# Mutating a nanobody against an HxlR family regulator

The target is an HxlR family transcriptional regulator from Nitrososphaera.

Target sequence: MERRVHMSIVLDKSSGGFAGATGIARVLGKKWALLILENISAREAARFDDLKRALEGISSTVLSERLKELEHESLVVKKIYKRPPKIEYKLSDSARELQSIMDEIGRWQVRWKREKNLLKGGEGKMQLL

Starting nanobody, numbered sequentially along the chain: QVQLVESGGGVVQPGRSLRLSCAASHFILSRFDIGWYRQAPGKQRELVARIDRYTGTTNYADSVKGRFTISRDNSKNTMYLQMNSLKPEDTAVYYCAAELQTLPGQTLSYWGQGTQVTVSS

Computed backbone of the complex, before any changes:
Amino acid sequence: MERRVHMSIVLDKSSGGFAGATGIARVLGKKWALLILENISAREAARFDDLKRALEGISSTVLSERLKELEHESLVVKKIYKRPPKIEYKLSDSARELQSIMDEIGRWQVRWKREKNLLKGGEGKMQLL
Amino acid sequence: QVQLVESGGGVVQPGRSLRLSCAASHFILSRFDIGWYRQAPGKQRELVARIDRYTGTTNYADSVKGRFTISRDNSKNTMYLQMNSLKPEDTAVYYCAAELQTLPGQTLSYWGQGTQVTVSS
């Protein structure tokens, strides 16, 4: 009665999970990607040099590559102005939705850590349950 | 021009109170873990108080518990440190900070320039 789970997962990857080959984890797991998104969202205006300066240790080449990848994935929108000439980066609506989801994971993580600490350190509490 | 600006420092006698303010401009303070740090001459900078960005839970250094209170007003994009029952040991430069970590080794931090607090007779 056992099916080949590996083949089923591979064949279903167009609707696949968070961590699949086409899933968002591929994009967000690259170094700097999440920090770039958060920095853009937290600013009134996000320019390349501002992002470069804020992200200690990032090279201009890597920042440029990440911004292009994020734009390609429709998570970042590049705004081009002419007077004066400048380029600003903003989050797409999809990226704002993703940010809200990540915030809920952060809140869940606090609860999860609290439970772990109670189970490890609260022997008496477990006995009373 | 992301900026954090502290104010409210000064010289006070032991036992008195001060309230520090830290105004953020050009970024959204509530998106960050926020806190106050202090550095006395010849000492390393130490955490005084912080607020968790997800839960609003506060944490304090043992040396200031019961005397200091951190708070924030999101409508004013400002955080505060109420310092009661001040002691000479509280003499330091106080810095506000906003901090965000997404993955290990990937941290975004903004720091104020600092405000001097001196507690002496």
């Amino acid at each position: 009665m056992e099916r080949r789970v590996h083949m089923s997962i591979v064949l279903d990857k167009s609707s696949g999970g968070f961590a699949g080959a086409t899933g968002i984890a591929r994009v967000l797991g690259k170094k700097w990607a999440l920090l770039i998104l958060e920095n853009i969202s937290a600013r009134e205006a996000a320019r390349f040099d501002d992002l470069k300066r804020a992200l200690e240790g990032i090279s201009s080449t890597v920042l440029s590559e990440r911004l292009k990848e994020l734009e390609h994935e429709s998570l970042v929108v590049k705004k081009i102005y002419k007077r004066p000439p400048k380029i600003e980066y903003k989050l797409s609506d999809s990226a704002r939705e993703l940010q809200s989801i990540m915030d809920e994971i952060g809140r869940w993580q606090v609860r999860w850590k609290r439970e772990k600490n109670l189970l490890k350190g609260g022997e008496g509490k477990m006995q009373l349950l | 021009q992301v900026q954090l600006v502290e104010s409210g420092g000064g010289v006070v006698q032991p036992g008195r109170s001060l309230r520090l303010s830290c105004a953020a401009s050009h970024f959204i303070l509530s998106r960050f873990d926020i806190g106050w740090y202090r550095q006395a001459p010849g000492k390393q900078r130490e955490l005084v108080a912080r607020i968790d960005r997800y839960t609003g839970t506060t944490n304090y250094a043992d040396s200031v518990k019961g005397r200091f209170t951190i708070s924030r007003d999101n409508s004013k994009n400002t955080m505060y440190l109420q310092m009661n029952s001040l002691k000479p040991e509280d003499t330091a430069v106080y810095y506000c900070a906003a901090e965000l970590q997404t993955l290990p080794g990937q941290t975004l931090s903004y720091w104020g320039q600092g405000t001097q607090v001196t507690v002496s007779s």

All structures and binding effects here are computed predictions, not measurements.

## Mutant 1

Q: In the binder's CDR1, H26 hydrogen-bonds to target E44, and I28 pairs backbones with target A42. R31 forms salt bridges with target E38 and D103 and touches A42 and Q99. How does H26->R/I28->L/R31->L affect recognition?

A: Predicted recognition suffers badly against the starting design, and no reliable pose emerges. Leucine cannot form salt bridges, a plausible cause, though any of these mutations may contribute.

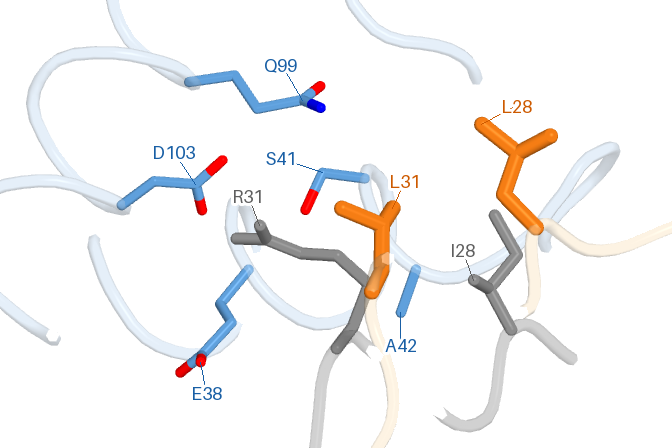
R31->L and I28->L near target E38, A42 and D103, with old side chains gray, new ones orange and target residues blue. The close-ups each come from a single predicted structure, whose polar contacts are dashed; only those that persist from model to model count as bonds in the text.

## Mutant 2

Q: Binder F32 in CDR1 rests on target A42, Y54 in CDR2 lies against target D103, G106 and R107, and Y110 in CDR3 hydrogen-bonds to target R43. Is F32->W/Y54->E/Y110->Q an improvement or a regression?

A: A large predicted regression, with no dependable pose. Glutamate beside target D103 may be repelled, but its effect is not isolated.

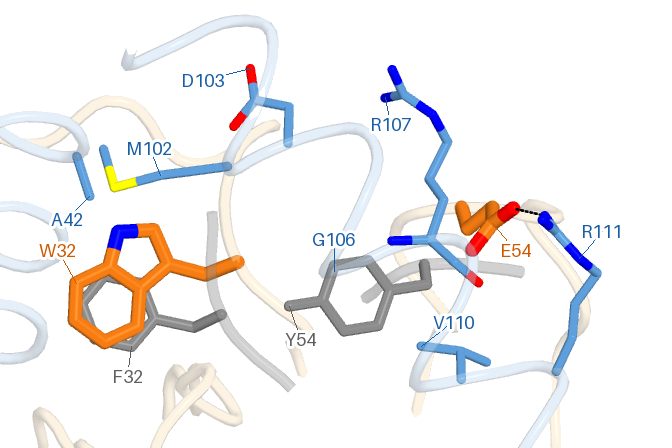
Y54->E and F32->W with target A42, D103, G106 and R107.

## Mutant 3

Q: Would R31->W alone, replacing the binder's partner for target E38 and D103, bind better or worse than the current lead?

A: Far worse, by prediction, and the binder cannot be placed with confidence. Tryptophan offers bulk without charge, which probably suits this acidic patch poorly.

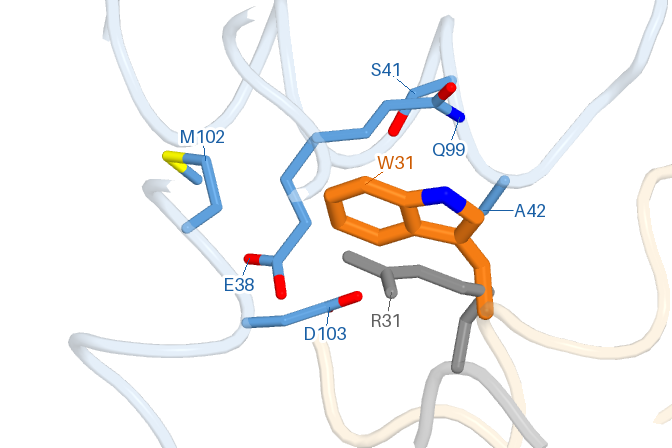
R31->W with target E38, A42, Q99 and D103.

## Mutant 4

Q: Binder Y54 covers the target helix around G106. In CDR3, L100 touches target E38, while Q106 touches target L35 and hydrogen-bonds to the backbone of target W32. What affinity change is expected for Y54->H/L100->V/Q106->W?

A: A large predicted decrease. Smaller side chains at 54 and 100 may lose packing, but without a trustworthy pose the cause stays open.

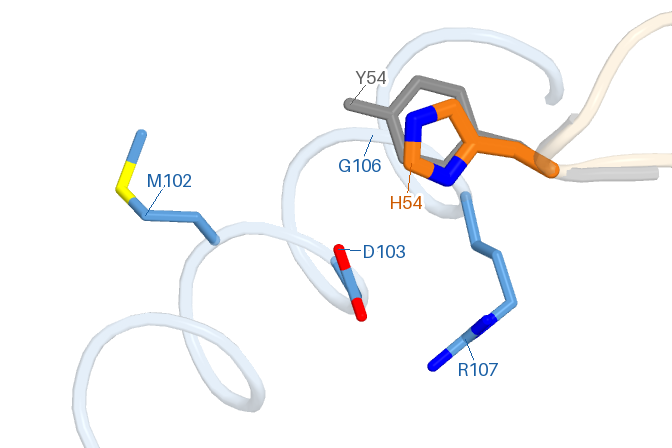
Y54->H, laid onto the earlier design's pose, with target D103, G106 and R107.

## Mutant 5

Q: R31->N puts a neutral amide where the binder reaches target E38 and D103. What happens to recognition?

A: Modelled recognition suffers greatly, and the pose is uncertain. With tryptophan also failing, the likely requirement is arginine's positive charge on a long, flexible arm.

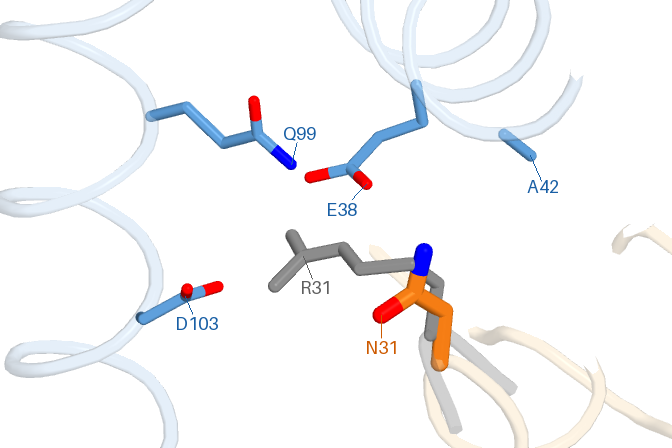
R31->N with target E38, A42, Q99 and D103.

## Mutant 6

Q: Binder R53, in CDR2, only grazes target E38. Is R53->S a step forward or back?

A: A long step back in predicted binding, with no settled pose. So faint a contact hardly explains this, although arginine may attract the acidic surface from a distance.

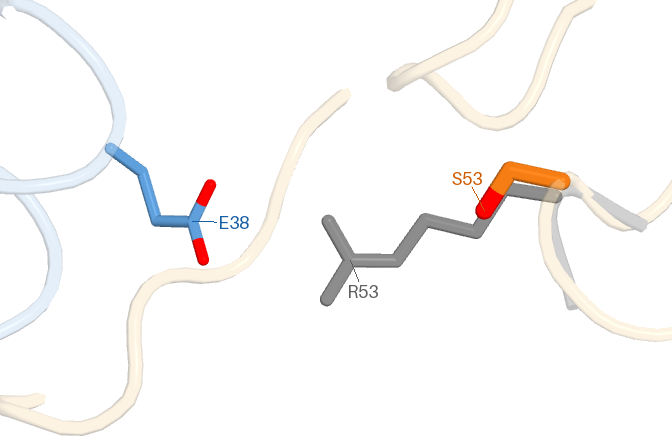
R53->S, laid onto the earlier design's pose, with target E38.

## Mutant 7

Q: Binder Q101, in CDR3, has no lasting contact with the target. Would Q101->N, one methylene shorter, bind better or worse?

A: Far better, by prediction, and it becomes the current lead. N101 has no steady contact either, but binder F27 now meets target R43, and binder T107 packs and pairs backbones with target E56. The shorter amide may act indirectly, by changing how the loop sits.

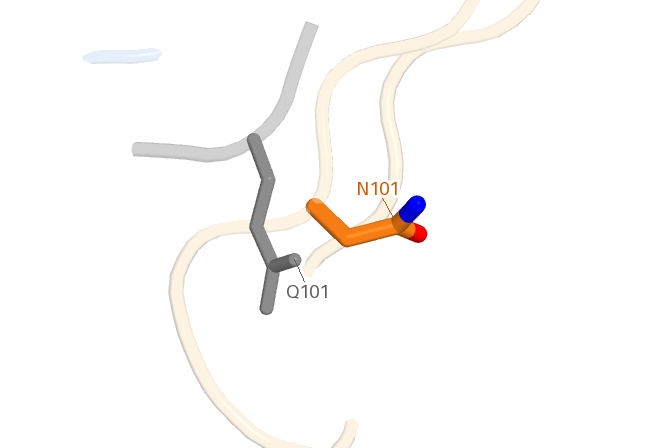
Q101->N, with no target residue close enough to be drawn.

## Mutant 8

Q: Binder H26 bonds to target E44 and T107 to target E56, while L108 in CDR3 nestles among target L35, E38, N39, A54 and L55. What is the expected affinity change for H26->G/T107->V/L108->S?

A: None to speak of, so the current lead stays. G26 and V107 merely brush the target, and binder S109 loses its backbone bond to target A54. However, S108 hydrogen-bonds to target N39 and the A54 backbone, and binder L100 and T102 gain packing. Gains and losses may cancel.

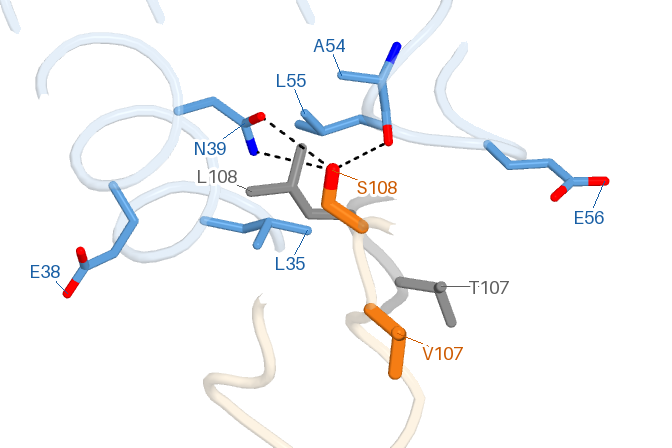
L108->S and T107->V with target L35, N39, A54 and E56.

## Mutant 9

Q: L108->N swaps the binder leucine lying against target N39, A54 and their neighbours for a similarly sized amide. How does recognition respond?

A: Predicted recognition improves, making this the current lead. N108 touches target A54 and hydrogen-bonds to its backbone, which a leucine side chain cannot do. That bond may explain the gain, but the pose also shifts: binder I28, Y54 and L100 add contacts with target R43, R107 and N39 respectively, while binder V2 and H26 lose some.

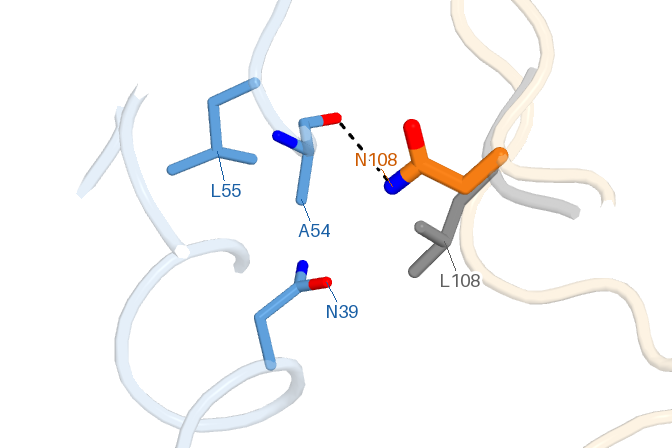
L108->N, with the old binder laid onto the new pose, beside target N39, A54 and L55.

## Mutant 10

Q: Binder H26 pairs backbones with target E44, R31 forms a salt bridge with target D103, and Y54 contacts target D103, G106 and R107. Does H26->R/R31->N/Y54->H improve on the current lead or regress?

A: It regresses sharply in predicted binding and gives no convincing pose. R31->N is damaging by itself in mutant 5, so it could be enough here.

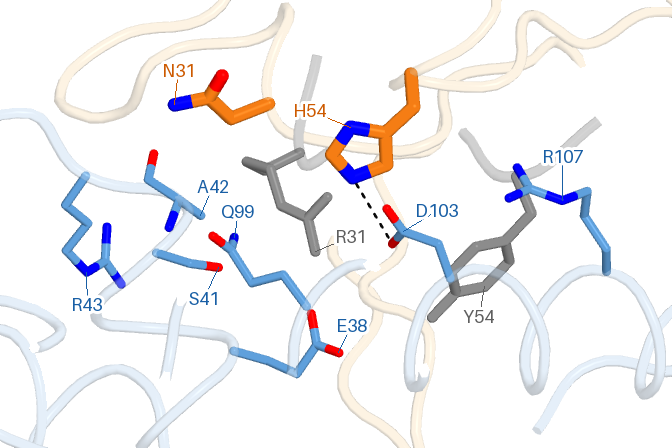
R31->N and Y54->H with target E38, Q99, D103 and R107.

## Mutant 11

Q: Binder F32 touches target A42, binder R53 now forms a salt bridge with target E38, and Y54 spans target D103 to R107. Would F32->L/R53->D/Y54->F bind better or worse?

A: Much worse, as computed. L32 scarcely reaches target A42, D53 has no stable contact, and F54 loses target R107, though binder L100 gains A42. Reversing a charge beside target E38 is a likely culprit, consistent with mutant 6, but the lost packing may matter too.

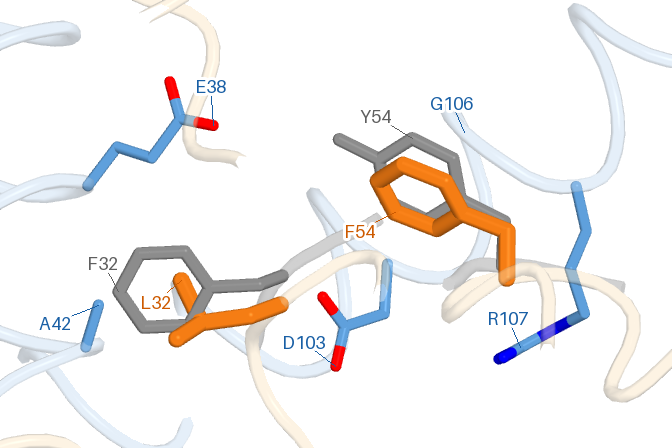
Y54->F and F32->L with target A42, D103, G106 and R107.

## Mutant 12

Q: Binder N108 rests on target A54 and bonds to its backbone. What should N108->M do to affinity?

A: A steep decrease is predicted. Methionine still touches A54 but loses the hydrogen bond. Together with the leucine comparison, this suggests that the site rewards a polar partner over a greasy one.

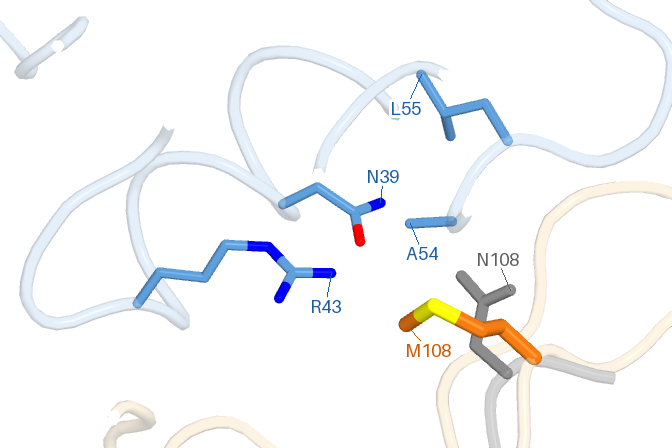
N108->M with target N39, R43, A54 and L55.

## Mutant 13

Q: Binder I28 pairs backbones with target A42 and leans on target A42 and R43. What does I28->N mean for recognition?

A: Predicted recognition suffers severely. The backbone bond survives but the packing disappears, so a short polar side chain probably offers too little nonpolar surface where this target helix ends.

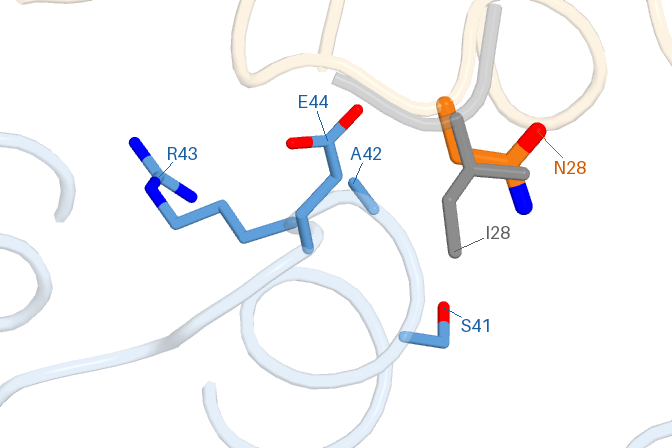
I28->N with target S41, A42, R43 and E44.

## Mutant 14

Q: Binder R31 pairs with target D103, binder L103 in CDR3 touches target W32 and L35, and N108 bonds to target A54. Is R31->T/L103->R/N108->L an improvement or a regression?

A: A major predicted regression, with no credible pose. Both R31 and N108 appear valuable from single mutations, so this says little about arginine at binder position 103.

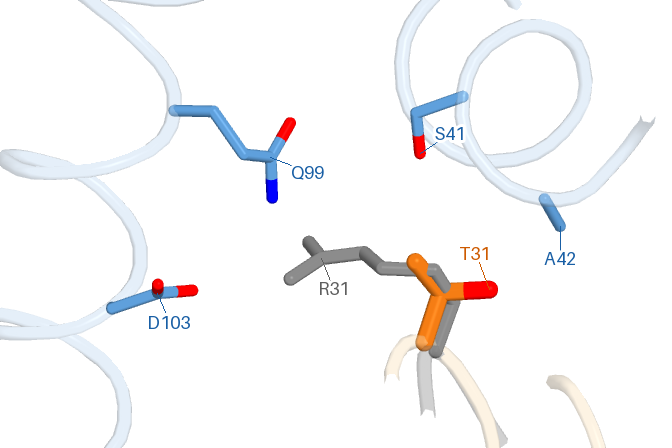
R31->T with target S41, A42, Q99 and D103.

## Mutant 15

Q: Binder H26 pairs backbones with target E44, binder R53 bridges to target E38, and N101 skims target L35, E38 and N39. Would H26->G/R53->G/N101->Y bind more or less tightly?

A: Far less tightly, by prediction, and its placement is unresolved. H26->G is tolerated within mutant 8, so suspicion falls more on the lost arginine or the bulky tyrosine.

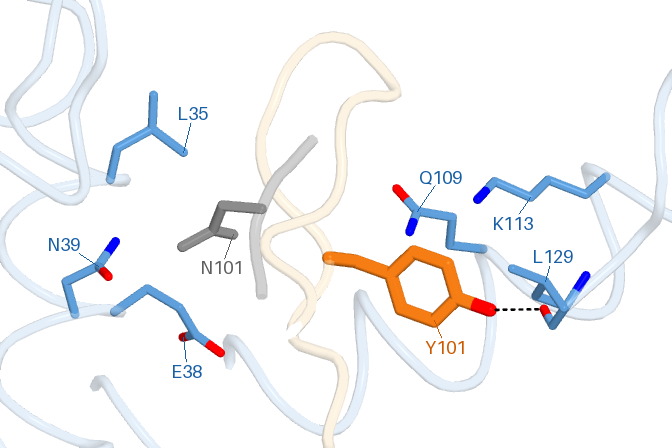
N101->Y with target L35, E38, N39 and Q109.

## Mutant 16

Q: I28->V trims one carbon from the binder side chain lying on target A42 and R43. What affinity change is expected?

A: Essentially none is predicted, and the current lead keeps isoleucine. Valine preserves the backbone bond and the packing, and also touches target E44. Unlike asparagine, it apparently supplies enough hydrocarbon.

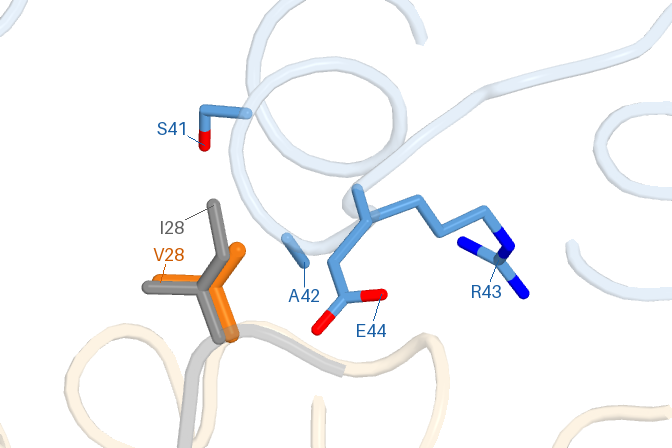
I28->V with target S41, A42, R43 and E44.

## Mutant 17

Q: Binder I28 sits on target A42 and R43, D52 in CDR2 just reaches target V110, and P104 in CDR3 has no persistent contact. How does I28->R/D52->G/P104->V affect recognition?

A: Predicted recognition improves, and all three mutations enter the current lead. R28 keeps its hold on target A42 and hydrogen-bonds to the backbones of target S41 and R43, despite the like charge of target R96 nearby. V104 packs against target L34 and L35.

G52 makes no steady contact, but removing its negative charge may help binder R53 form a new salt bridge with target D103. Binder L100 and L103 gain packing, while Y54 loses its bond to target R107. No one mutation can take the credit.

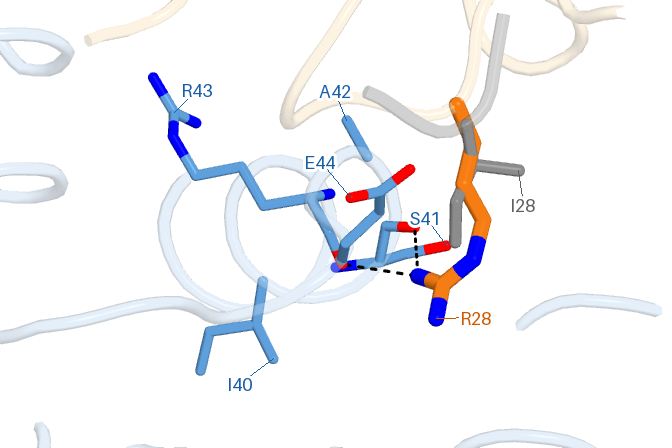
I28->R with target S41, A42, R43 and E44.

## Mutant 18

Q: Binder L100 touches target N39 and A42, L103 lies along target I105, G106 and Q109, and Y110 hydrogen-bonds to target R43. Is L100->V/L103->T/Y110->F an advance or a setback?

A: A large predicted setback. V100 now meets target L35 and E38, T103 meets target M102 and I105, and F110, lacking the hydroxyl, trades its bond for packing on target A54. Binder R31, R53 and T55 also lose contacts, suggesting that the combination disturbs the fit beyond CDR3.

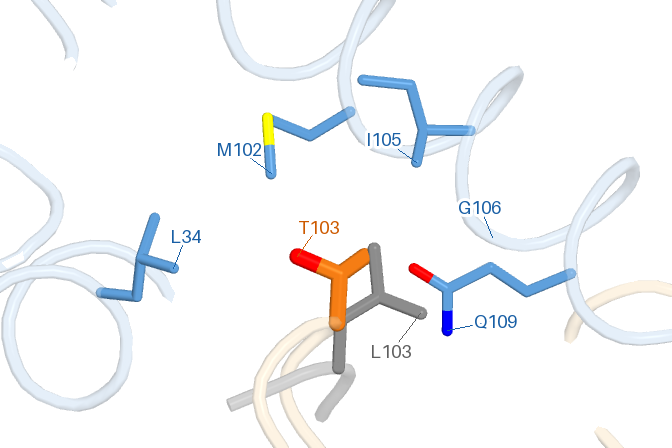
L103->T with target M102, I105, G106 and Q109.

## What the target wants

The best design overall is mutant 17, carrying I28->R/D52->G/Q101->N/P104->V/L108->N. It has a confidently modelled interface and is predicted to bind far better than the start.

Final sequence: QVQLVESGGGVVQPGRSLRLSCAASHFRLSRFDIGWYRQAPGKQRELVARIGRYTGTTNYADSVKGRFTISRDNSKNTMYLQMNSLKPEDTAVYYCAAELNTLVGQTNSYWGQGTQVTVSS

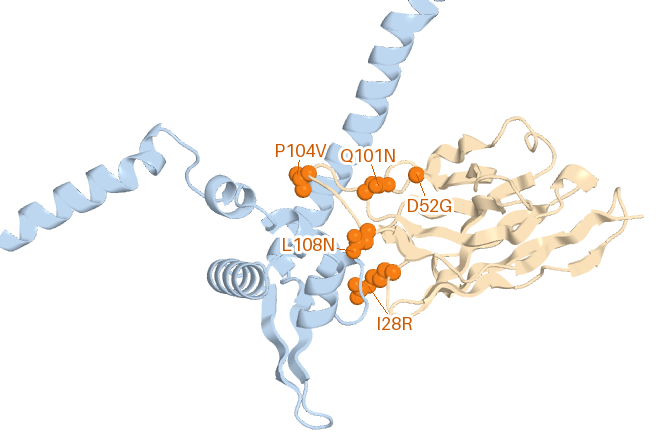
The final complex, with the target pale blue, the binder pale orange and side chains that differ from the start as orange spheres.

The predictions favor arginines at binder positions 31 and 53, facing target E38 and D103. They also favor asparagine at 101, probably for loop shape, and at 108, where it bonds to the backbone of target R53 and A54. Binder position 28 appears to need enough hydrocarbon to cover target A42, which isoleucine, valine and arginine's long stem all supply.

Around these, the favored binder keeps aromatics at 32 and 54, tyrosine at 110, and nonpolar side chains at 100, 103 and 104 against the target's helices. That evidence is softer, since these positions change only in combination.

The predictions argue against removing the positive charge at 31 or 53, putting a short amide at 28, or giving up the hydrogen bond at 108 for a hydrophobic side chain.